The binder, a nanobody, covers a patch of helices and neighbouring loops on a copper chaperone from Phnomibacter, a surface that mixes hydrophobic, polar and charged side chains. All structures here are modelled, and every effect on binding is a computed judgement of the interface, not a measurement.

Target sequence: MKVLYSFLVLLLMTTAAQAQQPKQQRAEIKVPQATCEPCKQIIEQMAPKYVDGLIKINVIFKRGVVQVTWYPDRTNLEEIKTAIANAGFDADDVTANPDTYKKLPACCKKPEATPSPK

Starting nanobody: DVQLVESGGGVVQPGGSLRLSCVASGYTVSTVVNGWYRQAPGKEREKVAHISFDGTTFYADSAKGRFTISRDESKNTVYLQMNSLRPEDTAAYYCRAIDFGGMADYWGQGTLVTVSS

Numbering runs sequentially along each chain, not by an antibody scheme. Each candidate is compared with the template, the best design so far.

## Candidate 1: position 53

The first change is tryptophan in place of Phe53, a CDR2 residue resting on the target's Asn86, Ala96, Asn97 and Pro98. Predicted affinity decreases sharply, and the model finds no reliable binding mode. The larger ring may not fit as the loop sits here.

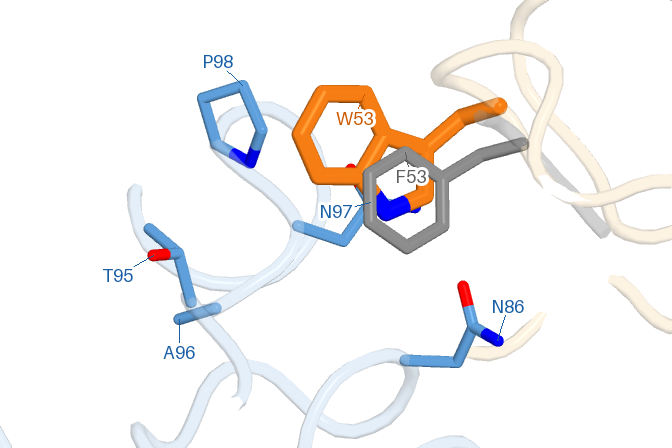
Tryptophan in place of Phe53 near target Asn86, Asn97 and Pro98, with the old side chain gray, the new one orange and target residues blue. Here and below, any dashes link polar atoms that lie close in one sampled model; the discussion ignores those that don't recur across predictions.

## Candidate 2: position 101

Leucine goes in place of CDR3's Gly101, which only grazes the target's Thr100 and Lys103. The candidate ranks worse. Leucine lies against both residues, but binder Met103 loses target Gln45, so the added side chain may unsettle the rest of the loop.

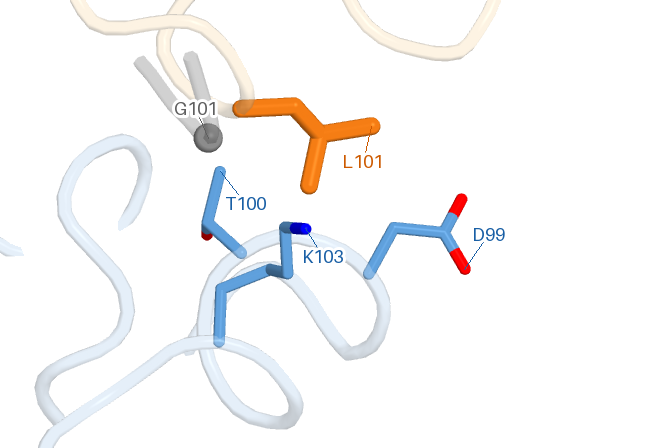
Leucine in place of Gly101, beside target Asp99, Thr100 and Lys103.

## Candidate 3: positions 96 and 100

CDR3 takes aspartate in place of Arg96 and tyrosine in place of Phe100. The arginine hydrogen-bonds to the backbone of target Lys49, despite their like charges, while the phenylalanine sits against target Met46, Tyr50, Asn86 and Ala87. The pair is predicted to be strongly deleterious. No dependable complex emerges, and either change could be responsible.

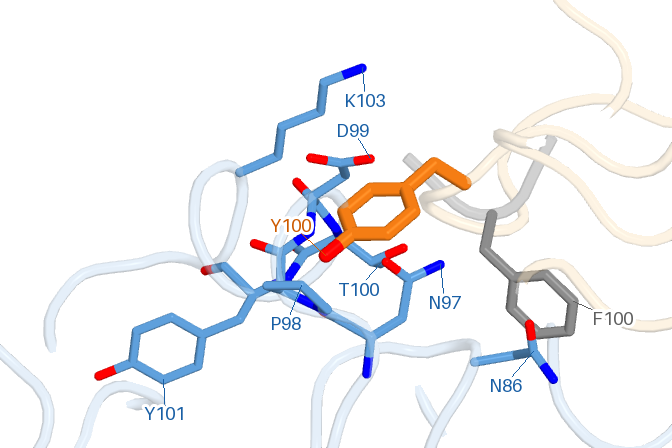
Tyrosine in place of Phe100, overlaid on the earlier pose near target Asn86, Asn97 and Thr100.

## Candidate 4: position 33

In CDR1, threonine goes in place of Val33, which touches target Tyr50 and Asn86. Predicted binding is much weaker, and the placement becomes uncertain. The side chains are nearly the same shape, so the likely problem is a hydroxyl where a methyl meets the target.

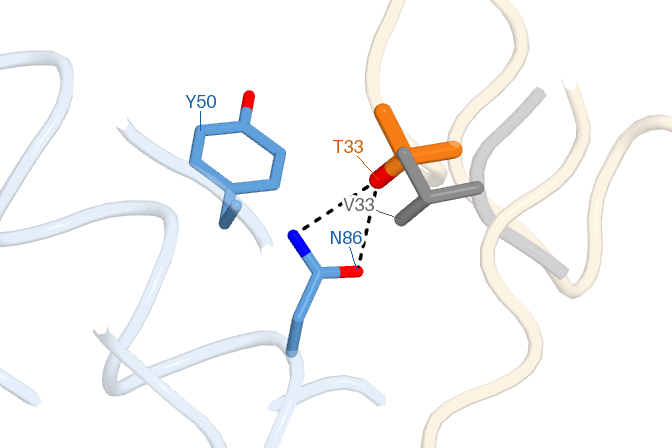
Threonine in place of Val33, next to target Tyr50 and Asn86.

## Candidate 5: positions 57 and 100

This candidate has serine in place of Thr57, a CDR2 residue with no lasting target contact, and valine in place of Phe100, the ring by target Met46 and Tyr50. It ranks far worse and has no convincing pose. Valine may be too small to replace the ring, though the serine's effect cannot be separated out.

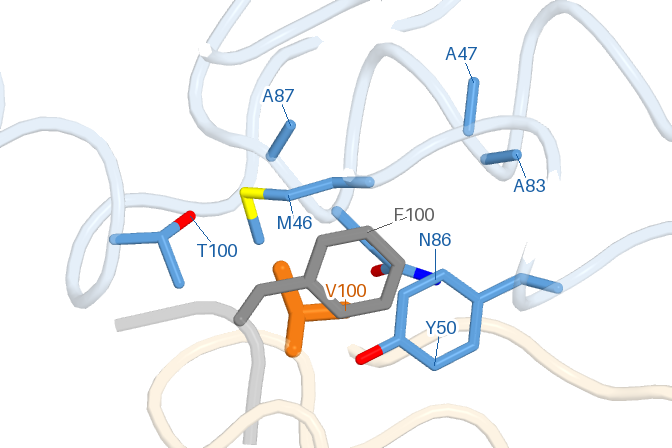
Valine in place of Phe100, among target Met46, Tyr50, Asn86 and Ala87.

## Candidate 6: position 100

Tyrosine in place of Phe100 now comes alone, in the pocket lined by target Met46, Tyr50, Asn86 and Ala87. It is predicted to weaken binding greatly, leaving no trustworthy complex. In this arrangement, the largely nonpolar pocket probably accommodates the extra hydroxyl poorly.

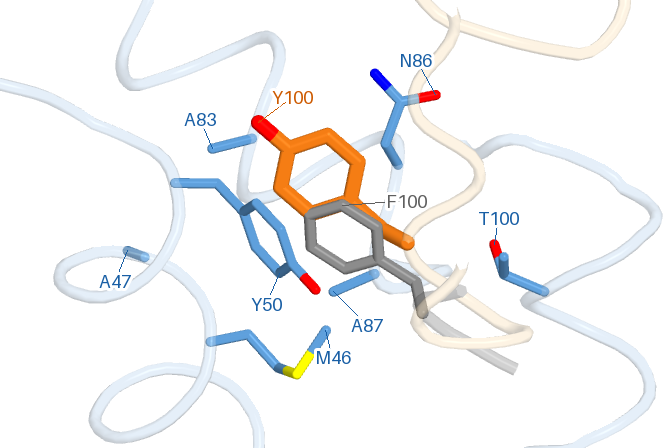
Tyrosine in place of Phe100, among target Met46, Tyr50, Ala83 and Ala87.

## Candidate 7: position 52

Here CDR2 has arginine in place of Ser52, whose hydroxyl hydrogen-bonds to target Asn86. Predicted affinity decreases steeply, and the model cannot settle on a pose. A long, charged side chain may be hard to bury against this mostly uncharged part of the helix.

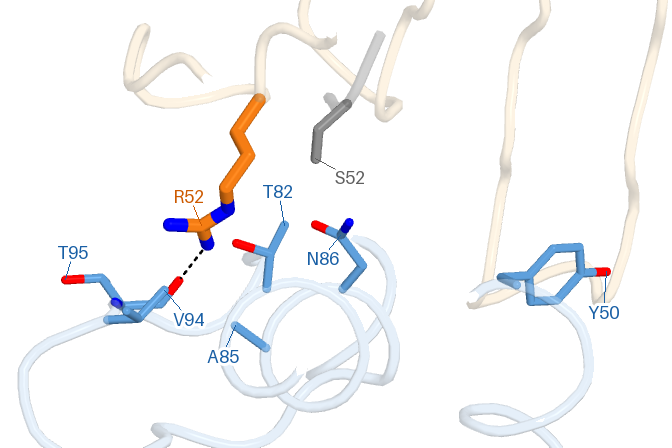
Arginine in place of Ser52, near target Tyr50, Thr82 and Asn86.

## Candidate 8: position 56

Arginine goes in place of Thr56, a CDR2 residue that makes no consistent contact with the target. The change is predicted to be beneficial. Arginine forms a salt bridge with target Glu78 and leans on Val94, while the backbone of binder Thr31 gains a hydrogen bond to target Asn97. Its length probably lets it reach partners that threonine cannot. This becomes the template.

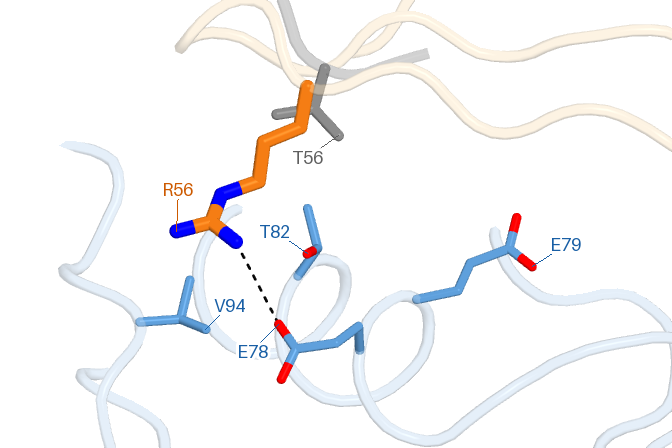
Arginine in place of Thr56, near target Glu78, Glu79 and Val94.

## Candidate 9: position 104

Next is phenylalanine in place of Ala104, a CDR3 residue that just brushes target Met46. The candidate ranks much worse, with no credible binding mode. The contacts offer little explanation, although a bulky ring could disturb the loop's own shape.

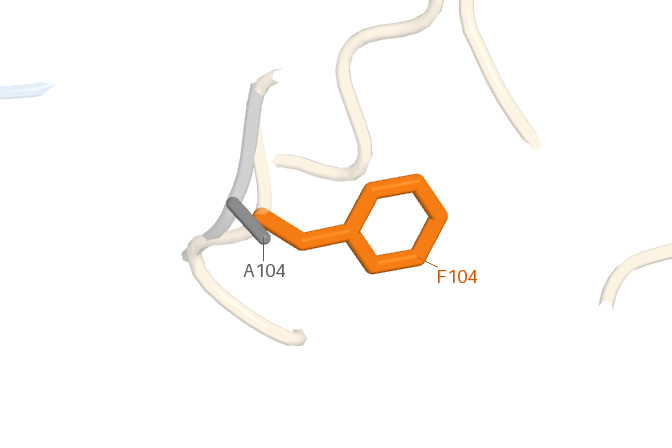
Phenylalanine in place of Ala104, with no target residue close enough to draw.

## Candidate 10: positions 53 and 101

Tryptophan in place of Phe53 is combined with leucine in place of Gly101. The old ring lies on target Asn86 and Ala96 to Pro98, and the glycine skims target Thr100 and Lys103. Predicted binding is far weaker, and no reliable pose remains. Each change ranked worse alone, and Arg56 does not appear to compensate for the pair.

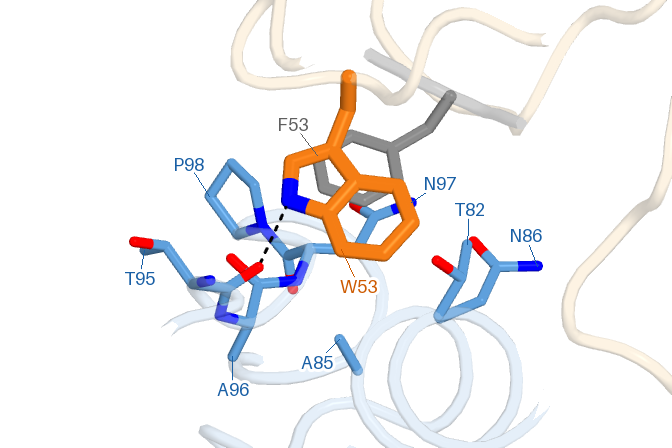
Tryptophan in place of Phe53, near target Ala85, Asn86 and Asn97.

## Candidate 11: positions 101 and 103

Leucine in place of Gly101, at the fringe of the interface, now comes with glutamate in place of Met103, a CDR3 residue lying on target Gln45 and Met46. Together they are predicted to be highly deleterious, and the complex is poorly defined. A charge against the target's methionine is plausibly costly, but the leucine may contribute too.

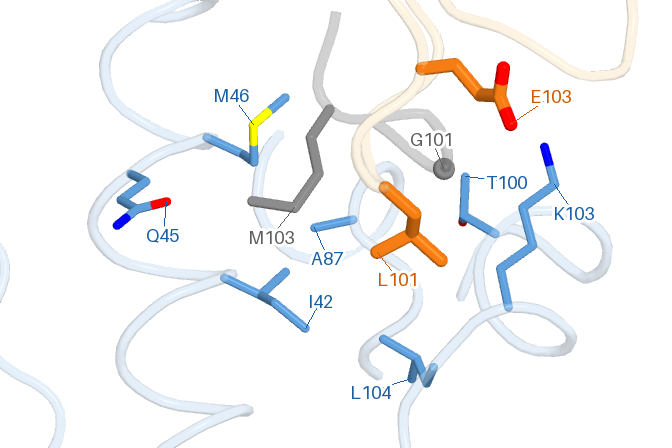
Leucine in place of Gly101 and glutamate in place of Met103, near target Gln45, Met46 and Lys103.

## Candidate 12: position 100

The Arg56 template receives tyrosine in place of Phe100, which contacts target Met46, Tyr50, Asn86 and Ala87. Predicted affinity decreases substantially. Of those partners, tyrosine keeps only Asn86, and binder Val33 and His50 both lose hold of target Tyr50. The hydroxyl seems to push the ring out of its pocket at the expense of neighbouring contacts.

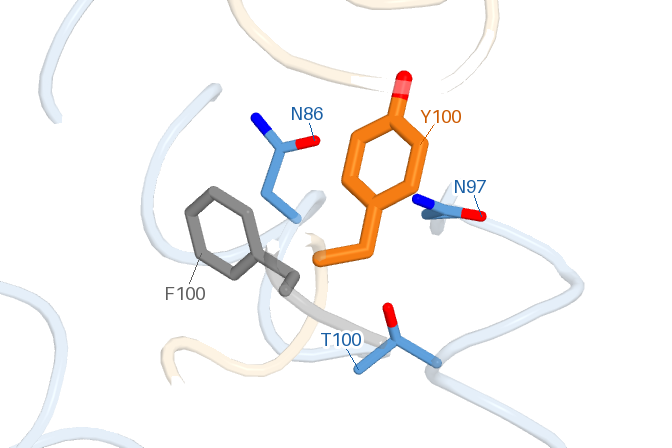
Tyrosine in place of Phe100, with the old binder overlaid on the new pose, near target Asn86, Asn97 and Thr100.

## Candidate 13: positions 52 and 100

This candidate pairs phenylalanine in place of Ser52, the hydrogen-bond partner of target Asn86, with tyrosine in place of Phe100, the ring by target Met46 and Tyr50. The combination is predicted to strengthen binding, and both changes enter the template.

The pose shifts. Phe52 spreads across target Tyr50, Glu79, Thr82, Ala83 and Asn86. Tyr100 touches target Asn86 and Thr100 and makes a backbone hydrogen bond with target Tyr50. Binder Lys47 and His50 gain hydrogen bonds to the target's Arg74 backbone and Glu79, respectively, and Phe53 reaches target Ala85. Meanwhile, binder Thr31 loses target Asn97 and Asp99, and Val33 loses target Asn86.

Since tyrosine alone ranks far worse on the same template, Phe52 probably drives the gain, though it is never tested alone. A flat, neutral ring may suit this surface in a way that arginine does not.

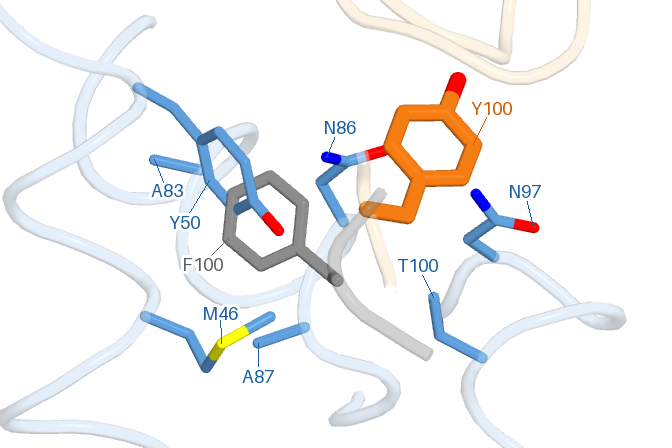
Tyrosine in place of Phe100, near target Tyr50, Asn86 and Thr100.

## Candidate 14: position 53

Tryptophan goes in place of Phe53, which now rests on target Ala85, Asn86, Ala96 and Asn97. The candidate ranks better and becomes the template. Tryptophan trades target Ala96 for Thr82, and binder His50 picks up target Val51, although Tyr100 loses its backbone hydrogen bond. This same change is strongly deleterious in the prediction for candidate 1, so the shifted pose has probably made room for it.

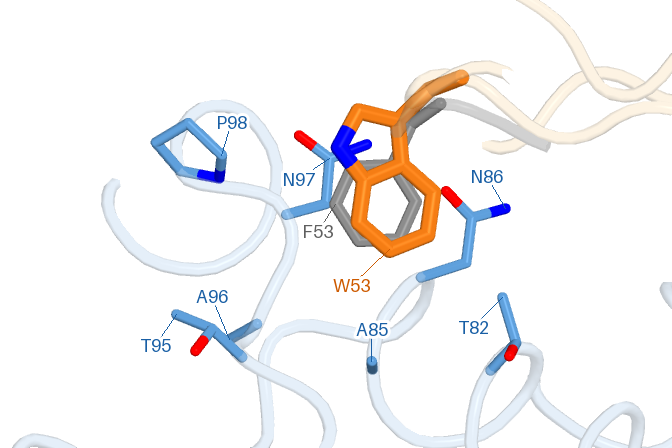
Tryptophan in place of Phe53, near target Thr82, Ala85, Asn86 and Asn97.

## Candidate 15: position 101

Leucine goes in place of Gly101, which has no persistent target contact in this template. The change is predicted to be neutral, so glycine stays. Leucine reaches target Lys103, and binder Tyr100 and Gly102 gain backbone hydrogen bonds with target Tyr50 and Lys49, respectively. The shifted pose seems to tolerate leucine, but the added contacts bring no predicted advantage.

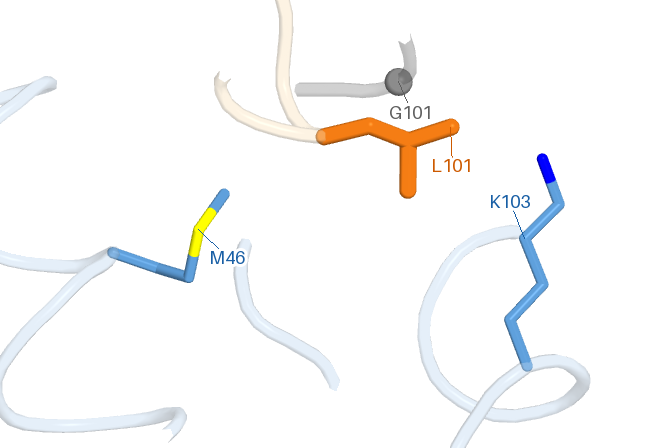
Leucine in place of Gly101, near target Met46 and Lys103.

## Candidate 16: position 100

Phenylalanine goes in place of Tyr100, which now touches target Tyr50 and Thr100. Predicted affinity is essentially unchanged, and the template keeps tyrosine. Phenylalanine lies against target Asp99, Thr100 and Lys103, outside its original pocket. The hydroxyl thus seems dispensable here, which supports Phe52 as the main source of candidate 13's gain.

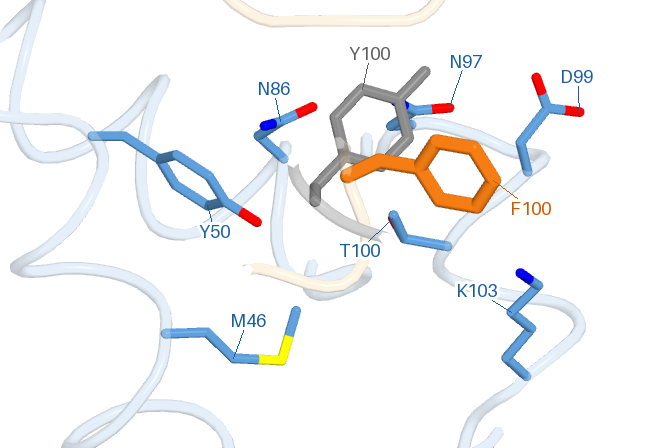
Phenylalanine in place of Tyr100, near target Tyr50, Asp99, Thr100 and Lys103.

## What the predictions favor

The best design overall is candidate 14, carrying Phe52, Trp53, Arg56 and Tyr100. It ranks far better than the starting nanobody, and its interface is modelled with confidence.

Final sequence: DVQLVESGGGVVQPGGSLRLSCVASGYTVSTVVNGWYRQAPGKEREKVAHIFWDGRTFYADSAKGRFTISRDESKNTVYLQMNSLRPEDTAAYYCRAIDYGGMADYWGQGTLVTVSS

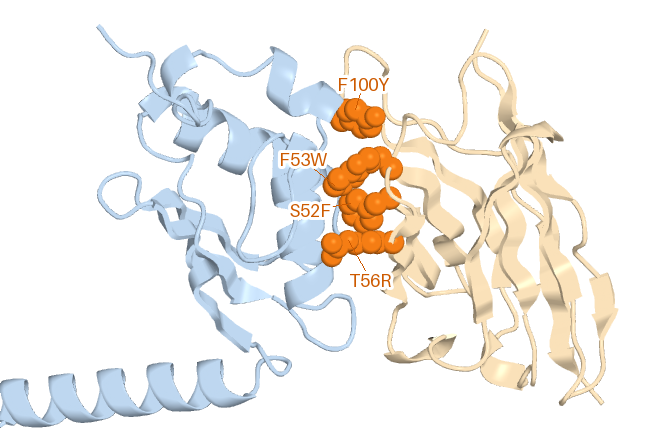
The final complex, with the target pale blue, the binder pale orange and side chains that differ from the start as orange spheres.

The predictions favor aromatic CDR2 residues over the target helix running from Glu78 to Asn86: phenylalanine at binder position 52, the original Phe58, and tryptophan at 53 once the pose has shifted. Arginine is favored at 56, where it keeps its contact with target Val94, although the Glu78 salt bridge is absent from the final model.

Target Tyr50 is the other focus, met by binder Val33, His50, Phe52, Ile98 and Tyr100. Nearby, binder His50 and Lys47 supply polar partners for target Glu79. Binder position 100 accepts either phenylalanine or tyrosine in the final design, but prefers phenylalanine in the starting pose.

The models argue against threonine at binder position 33, arginine at 52 and phenylalanine at 104, and they show no benefit from leucine at 101. Each verdict belongs to the template it was tested on, and as positions 53 and 100 show, it can change when the pose moves.